Changing a nanobody against bacterial ribosomal protein L36

The target is bacterial ribosomal protein L36: MDRLQRLIFSYYREEPALQQLLQPLHSCRMRRSWGSVRIECRDDGHLEDVSALLGYVREPLAALDLGRQIVLRGSGSRQRSYPMHVPFPSDQLA

The starting nanobody, numbered sequentially along its chain, is: QVQLVESGGGMVQPGGSLRLSCAASGFTFSDGLSHWVRRAPGKGPEWVSTIFDRTGNIYYADSVKGRFTISRDNAKNTLYLQMNSLKPEDTALYYCAKTTPYYAGRLLGAVYWGQGTQVTVSS

This is the structural model for those sequences.
């Protein structure tokens, strides 16, 4: 198990529902590389699921300032990059 | 204008079934995460189930696995929760919620919420 995976799951250790929701992260390979946290997904479908969980991935990594960006990679040349630090979204619910 | 409207709640005896619906307007169930969340009287919100909209992959809370089934009908722009083998501890106000990738901090911080539909399981 990757050290970054352990960090993310440990951050949510008191939220068992999130532990279950975040299960797609178990099959990722995660590493830090020159200002980035790189997340290698099994395939492009898996990349889509992980990208939908990005907020949960970003929060613990940003709190520990573990890079400037997060890079998701699929099975081919597919890649998505996201800044590590973003403003919190405003509450849009009435 | 974005709206989520839940329906299908009611009173049911233990062991019974209900099907909840969540009709969406102003957006589609095509990307991000679509959830069912419940809030029992005097308790905080509890995640029930999520569908990953782009891939169709589905997850459930352990407390509902094997009893509840999340689904959607994109032609009707509606999210469903089929609840079988209901127990008194399933009594709660059930909400549907929609989360986008950039807004998903914590599950309960979803961008859009419905008003909820009450489910009561008692003899």
């Amino acid at each position: 198990m990757d050290r970054l995976q352990r960090l993310i799951f440990s951050y949510y250790r008191e939220e068992p529902a999130l532990q279950q929701l975040l299960q797609p992260l178990h099959s990722c390979r995660m590493r830090r590389s020159w200002g980035s946290v790189r997340i290698e997904c099994r395939d492009d479908g898996h990349l889509e699921d992980v990208s939908a969980l990005l907020g949960y991935v970003r929060e613990p990594l940003a709190a520990l300032d573990l890079g400037r960006q997060i890079v998701l990679r699929g099975s081919g040349s597919r890649q998505r990059s996201y800044p590590m630090h973003v403003p919190f979204p405003s509450d849009q619910l009435a | 204008q974005v709206q989520l409207v839940e329906s299908g709640g009611g009173m049911v005896q233990p062991g019974g079934s209900l099907r909840l619906s969540c009709a969406a307007s102003g957006f589609t169930f095509s990307d991000g995460l679509s959830h069912w969340v419940r809030r029992a009287p005097g308790k905080g919100p509890e995640w029930v189930s999520t569908i990953f909209d782009r891939t169709g992959n589905i997850y459930y809370a352990d407390s509902v696995k094997g009893r509840f089934t999340i689904s959607r009908d994109n032609a009707k722009n509606t999210l469903y929760l089929q609840m079988n083998s209901l127990k008194p501890e399933d009594t709660a106000l059930y909400y549907c919620a929609k989360t986008t990738p950039y807004y998903a901090g914590r599950l309960l911080g979803a961008v859009y919420w419905g008003q909820g539909t009450q489910v009561t399981v008692s003899s």

All structures and binding effects here are computed predictions, not measurements.

The binder's Phe52, in CDR2, rests against target Leu21, Asp49, Ala52 and Leu53. Is the F52H mutant predicted to bind worse than the starting design, the first baseline? Result: Yes, worse. The mutant cannot be placed reliably on the target. Histidine may be too small or polar for this mostly hydrophobic patch.

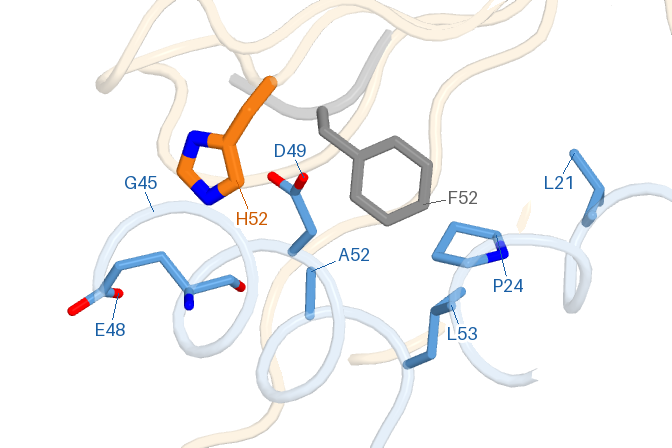
F52H is shown with the old side chain gray, the new one orange and target residues, including Leu21 and Leu53, blue. Only one of the repeated predictions is pictured each time, with dashes for its possible hydrogen bonds; the discussion ignores those that don't recur across predictions.

In CDR2, Arg54 forms a salt bridge with target Glu48. Is R54K predicted to be better, worse or the same for binding? Result: About the same, so the baseline stays. The binder shifts and its Leu108 reaches target Gly55. Lysine keeps the bridge but lies near the like-charged target Arg80, so gains and costs may cancel.

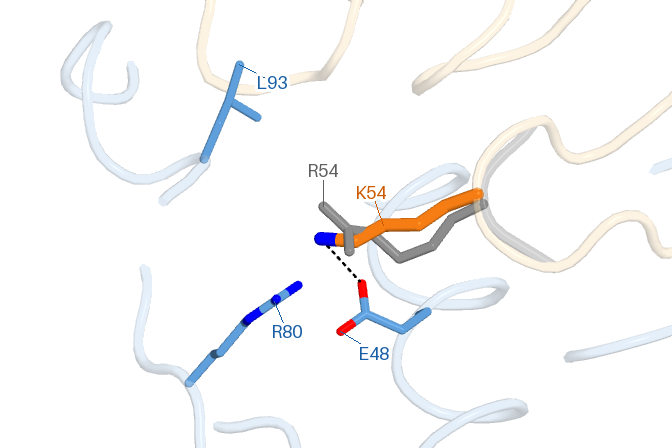
R54K is shown with target Glu48 and Arg80.

CDR2's Thr55 touches target Glu48 and hydrogen-bonds to target Asp49. In CDR3, Leu107 grazes target Leu18, while Ala110 has no lasting contact. Do T55K, L107W and A110W together disrupt association? Result: Yes, predicted association is disrupted. No dependable arrangement emerges. A lost hydrogen bond or the added bulk could be responsible.

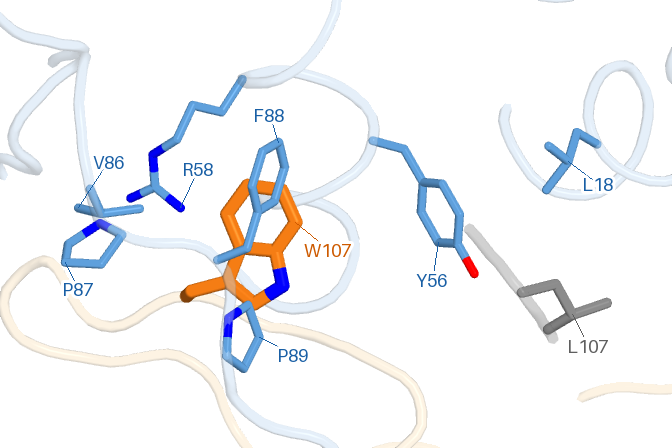
L107W is overlaid on the earlier pose, with target Leu18, Tyr56 and Phe88.

Tyr103 in CDR3 lies against target Pro89. Does Y103K favour binding or disfavour it? Result: Neither, the prediction suggests. The binder moves and lysine meets target Gln92 and Leu93, apparently an even exchange.

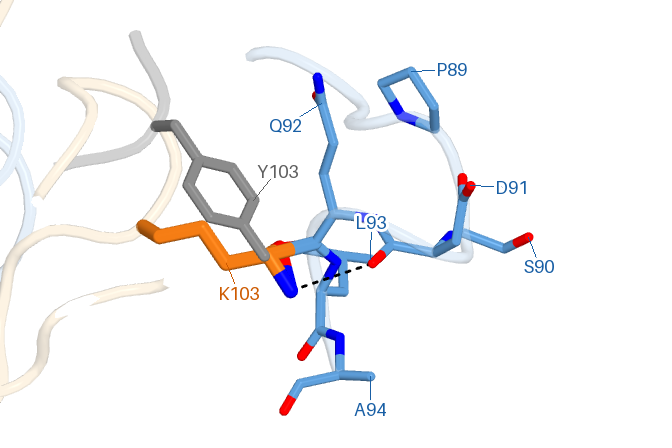
Y103K is shown with target Pro89, Gln92 and Leu93.

Binder Tyr103 and Leu107 lie by target Pro89 and Leu18, respectively. Is the mutant with Y103L and L107I predicted to bind worse than the baseline? Result: No, they are comparable. In a shifted pose, binder Leu103 has no steady partner, Ile107 meets target Glu59 and Tyr102 hydrogen-bonds to target Arg58. Binder Leu33 leaves target Ala52, perhaps helping to offset the gains.

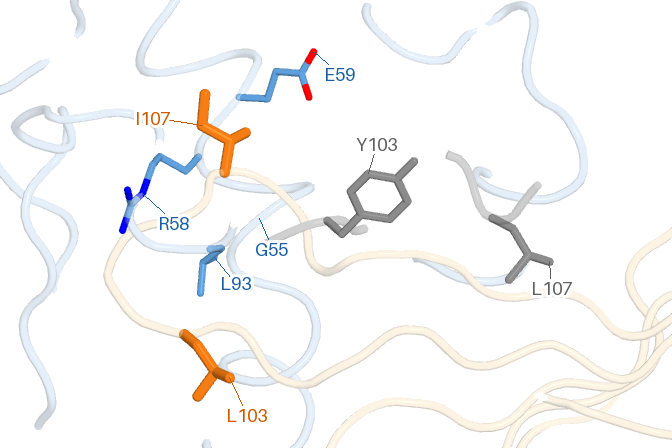
Y103L and L107I are shown with target Arg58 and Glu59, the old binder overlaid on the new pose.

In CDR3, Gly105 and Arg106 both brush target Tyr56 and Glu59, and the glycine also skims target Tyr12 and Gly55. Is the mutant with G105T and R106S better, worse or the same? Result: Better in predicted binding, and it becomes the baseline. Thr105 packs against target Glu59, and Ser106 makes a backbone hydrogen bond with target Tyr56. Binder Tyr102 also engages target Leu54 and Arg58. Together, the small polar residues may seat the loop more closely.

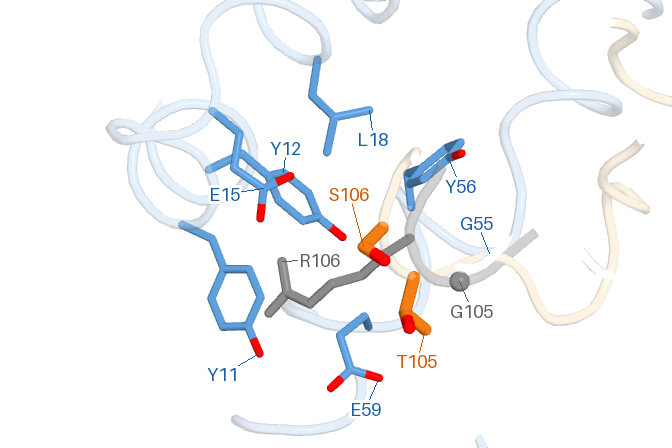
G105T and R106S are shown with target Tyr12, Tyr56 and Glu59.

Binder Tyr103 now touches target Val86 and Pro89, while Ala104 lies against target Tyr56, their backbones hydrogen-bonded. Do Y103A and A104L disrupt association? Result: Yes, modelled association is weaker. Ala103 only grazes target Gly55, Leu104 has no stable contact, and binder Tyr102 loses its bond to target Arg58. Moving bulk along the loop probably unseats it.

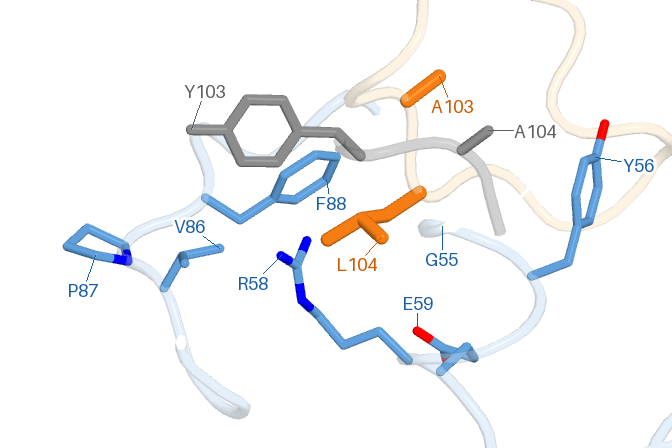
Y103A and A104L are shown with target Gly55, Tyr56 and Val86.

CDR2's Thr55 and Asn57 hydrogen-bond to target Asp49, and CDR3's Tyr102 contacts target Leu54, Arg58, Tyr82 and Val86. Do T55I, N57T and Y102H favour binding or disfavour it? Result: They strongly disfavour predicted binding. The binder's placement becomes uncertain. Isoleucine lacks threonine's hydroxyl and histidine offers less surface than tyrosine, but neither effect is isolated.

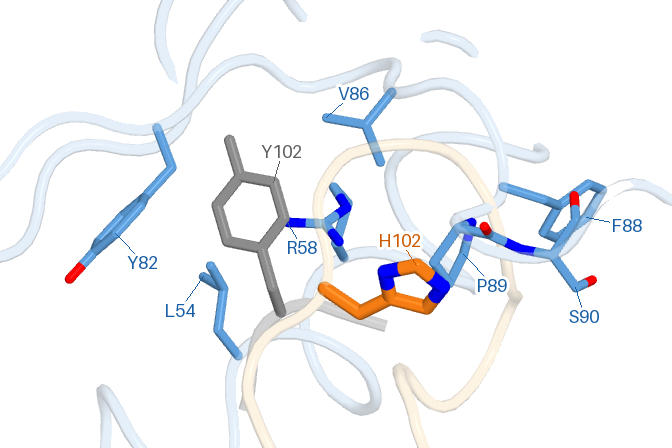
Y102H is overlaid on the earlier pose, with target Leu54, Arg58 and Tyr82.

Asp31 in CDR1 has no steady partner, while binder Phe52 covers the patch around target Leu21 and Leu53. Is the mutant with D31T and F52I predicted to bind worse? Result: Yes, worse. No reliable complex is found. Losing the ring is the likelier cause, though D31T may contribute.

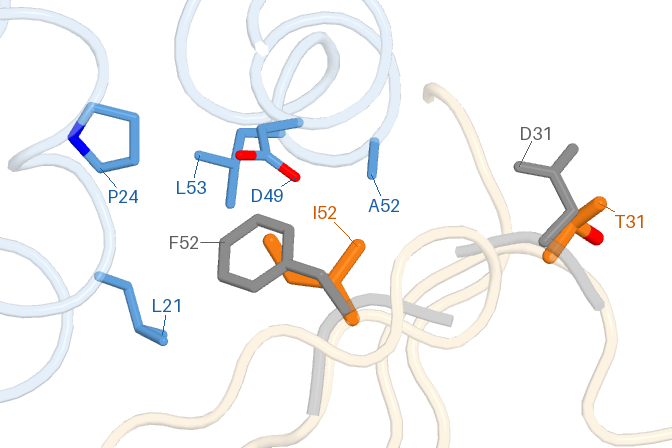
F52I and D31T are shown with target Leu21, Ala52 and Leu53.

CDR3's Pro101 touches target Ala52 and shares a backbone hydrogen bond with target Gly55. Is P101W better, worse or the same? Result: About the same in predicted binding, and it is not kept. Tryptophan preserves both contacts and adds target Leu54 and Tyr82, but binder Leu33 loses target Ala52, possibly cancelling the benefit.

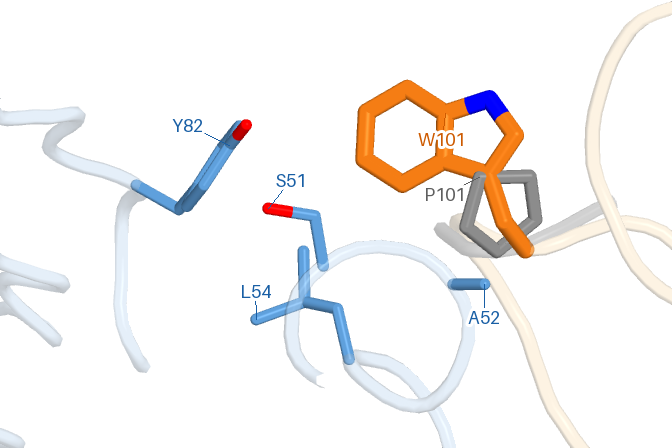
P101W is shown with target Ala52, Leu54 and Tyr82.

Binder Arg54 pairs with target Glu48 and sits near target Arg80. Does R54F disrupt association? Result: No, predicted association is promoted, and R54F joins the baseline. Phenylalanine still packs against target Glu48, and binder Tyr59 and Leu107 gain contact with target Leu21. The salt bridge seems dispensable. Unlike arginine or lysine, the ring may supply packing without repulsion from target Arg80.

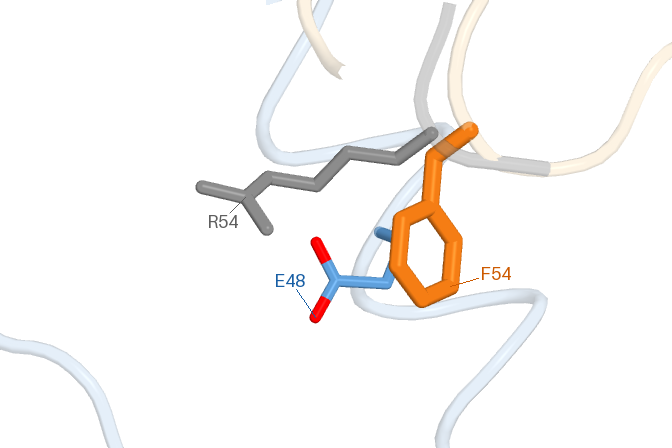
R54F is shown with target Glu48.

Binder Asn57 hydrogen-bonds to target Asp49, Pro101 contacts target Ser51, Ala52 and Gly55, and Leu107 touches target Leu21. Do N57T, P101W and L107I favour binding or disfavour it? Result: They favour predicted binding, and all are carried forward. Thr57 keeps the hydrogen bond, Trp101 lies against target Pro89, and Ile107 has no lasting contact. Binder Ala104 loses its backbone bond to target Tyr56. CDR3 seems to settle differently, but no single change can take the credit, and P101W alone was neutral on an earlier baseline.

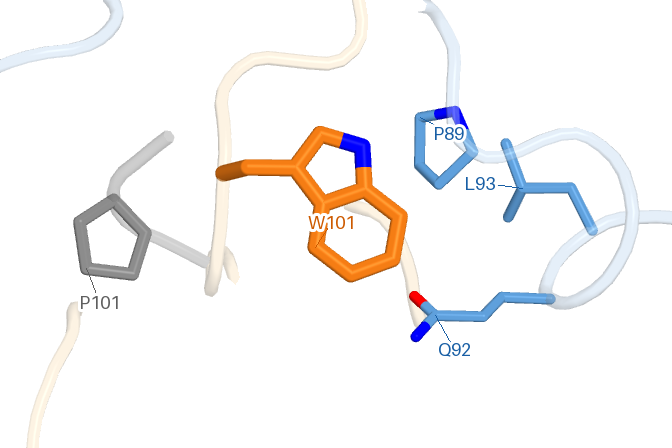
P101W is shown with target Pro89, Gln92 and Leu93, the old binder overlaid on the new pose.

CDR2's Asp53 makes no regular target contact, and CDR3's Ala104 now just brushes target Glu59. Is the mutant with D53L and A104S predicted to bind worse? Result: Yes, far worse. Neither new residue engages the target. Binder Thr55 loses target Glu48 and binder Tyr103 loses target Phe88, suggesting an indirect effect on loop shape.

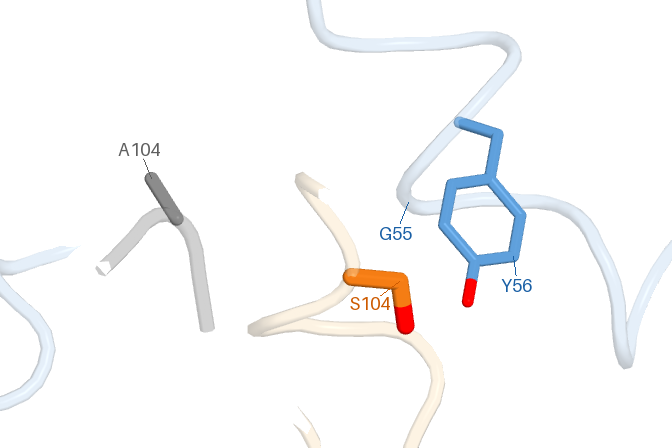
A104S is shown with target Gly55 and Tyr56, the old binder overlaid on the new pose.

In CDR1, Gly32 skims target Ala52 and Leu33 touches target Tyr56. Binder Tyr102 rests on target Gly55, Tyr56 and Glu59. Is the mutant with G32L, L33F and Y102M better, worse or the same? Result: Far worse in predicted binding, with no trustworthy placement. Crowding in CDR1 or loss of the tyrosine ring could explain it.

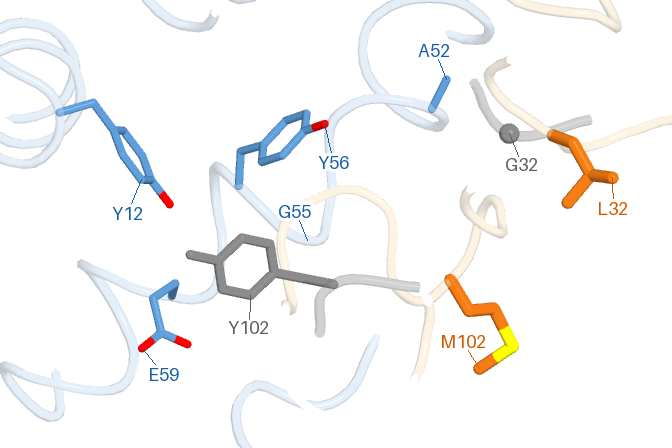
Y102M and G32L are overlaid on the earlier pose, with target Ala52, Tyr56 and Glu59.

Binder Phe52 now contacts target Asp49, Ala52 and Leu53. Does F52I alone disrupt association? Result: Yes, predicted association is severely disrupted. Isoleucine keeps target Ala52 and Leu53 but not Asp49. Hydrophobicity alone seems insufficient, and a flat ring probably fits better than a branched chain.

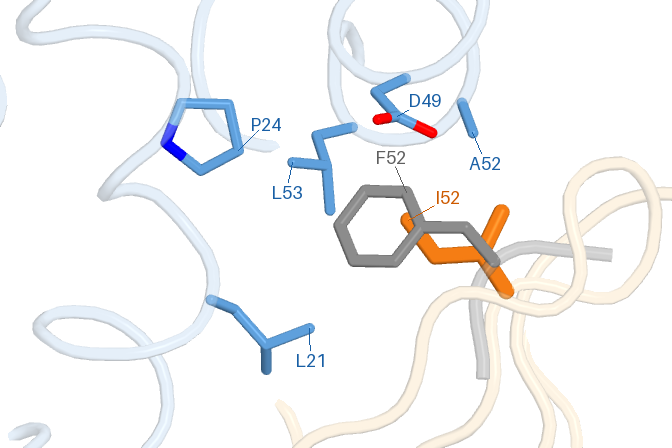
F52I is shown with target Asp49, Ala52 and Leu53.

Binder Gly32 and Phe52 both lie by target Ala52, while binder Tyr103 touches target Phe88 and Leu93. Do G32S, F52G and Y103R favour binding or disfavour it? Result: They strongly disfavour modelled binding. No convincing complex emerges, plausibly because aromatic packing is removed from both CDR2 and CDR3.

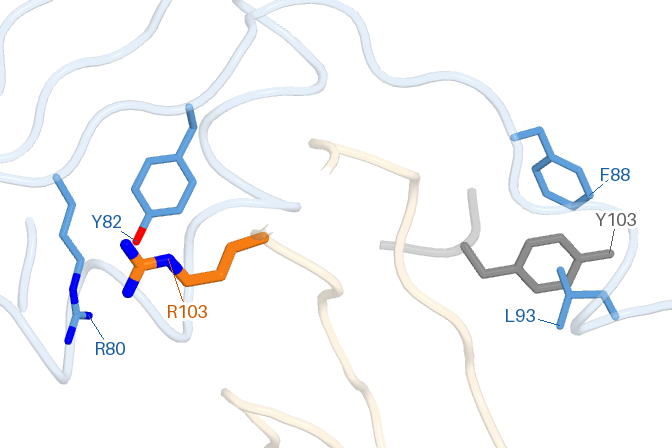
Y103R is overlaid on the earlier pose, with target Arg80, Phe88 and Leu93.

Thr99 in CDR3 lightly touches target Tyr56. Is T99S predicted to bind worse than the baseline? Result: Yes, worse. Serine has no steady partner, yet binder Tyr102, Tyr103 and Gly109 gain contacts with target Leu54, Gln92 and Tyr56, respectively. The contacts do not explain the decline.

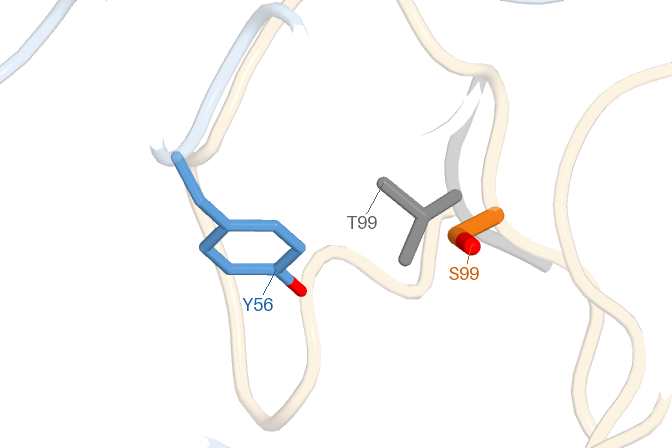
T99S is shown with target Tyr56.

Binder Asp31 still lacks a regular partner, and Phe52 sits on target Asp49, Ala52 and Leu53. On this baseline, is the mutant with D31T and F52I better, worse or the same? Result: Far worse in predicted binding. Its position on the target is unresolved. F52I could account for the drop, given its effect alone.

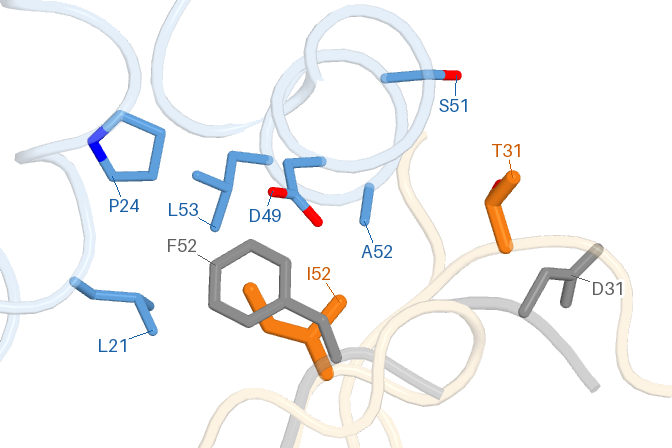
F52I and D31T are shown with target Asp49, Ala52 and Leu53.

Binder Phe52 occupies that same patch, while Ala104 grazes target Glu59. Do F52I and A104S disrupt association? Result: Yes, predicted association is greatly weakened. Ile52 retains target Asp49, Ala52 and Leu53, and Ser104 meets target Tyr56, but the binder's framework Trp47 loses target Leu21. Reaching the same neighbours apparently does not reproduce phenylalanine's fit.

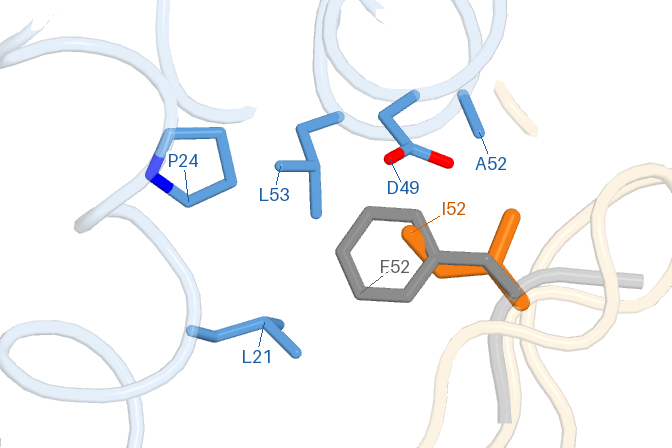
F52I is shown with target Leu21, Asp49, Ala52 and Leu53.

The best design overall carries R54F, N57T, P101W, G105T, R106S and L107I: QVQLVESGGGMVQPGGSLRLSCAASGFTFSDGLSHWVRRAPGKGPEWVSTIFDFTGTIYYADSVKGRFTISRDNAKNTLYLQMNSLKPEDTALYYCAKTTWYYATSILGAVYWGQGTQVTVSS

It is predicted to bind far better than the starting design, with moderate confidence in the modelled interface.

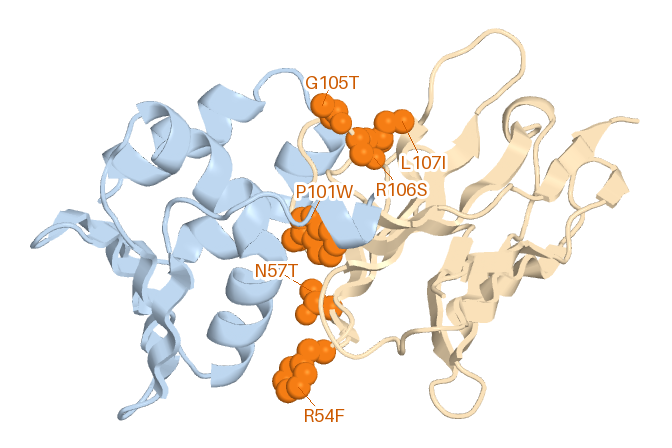
The final complex shows the target in pale blue and the binder in pale orange, with side chains that differ from the start as orange spheres.

The predictions favour a binder that keeps Phe52 against target Asp49, Ala52 and Leu53, since every mutant replacing it fares worse. Nearby, binder Trp47, Thr50 and Tyr59 cover target Leu21, though these positions are untested. Small hydrogen-bonding side chains at binder positions 55 and 57 suit target Asp49, and position 54 does better with phenylalanine than with a positive charge, despite the neighbouring target Glu48.

In CDR3, the favoured design puts Trp101 on target Pro89, Tyr102 on target Gly55, Tyr56 and Glu59, and Tyr103 on target Phe88 and Leu93, although position 103 tolerates substitution in the starting design. The small polar residues Thr105 and Ser106 help as a pair. The predictions argue against replacing binder Phe52 or trimming Thr99 to serine. Less certainly, because those changes come in groups, they also argue against replacing binder Asp53 or Thr55, or adding bulk at binder positions 32, 33 and 104.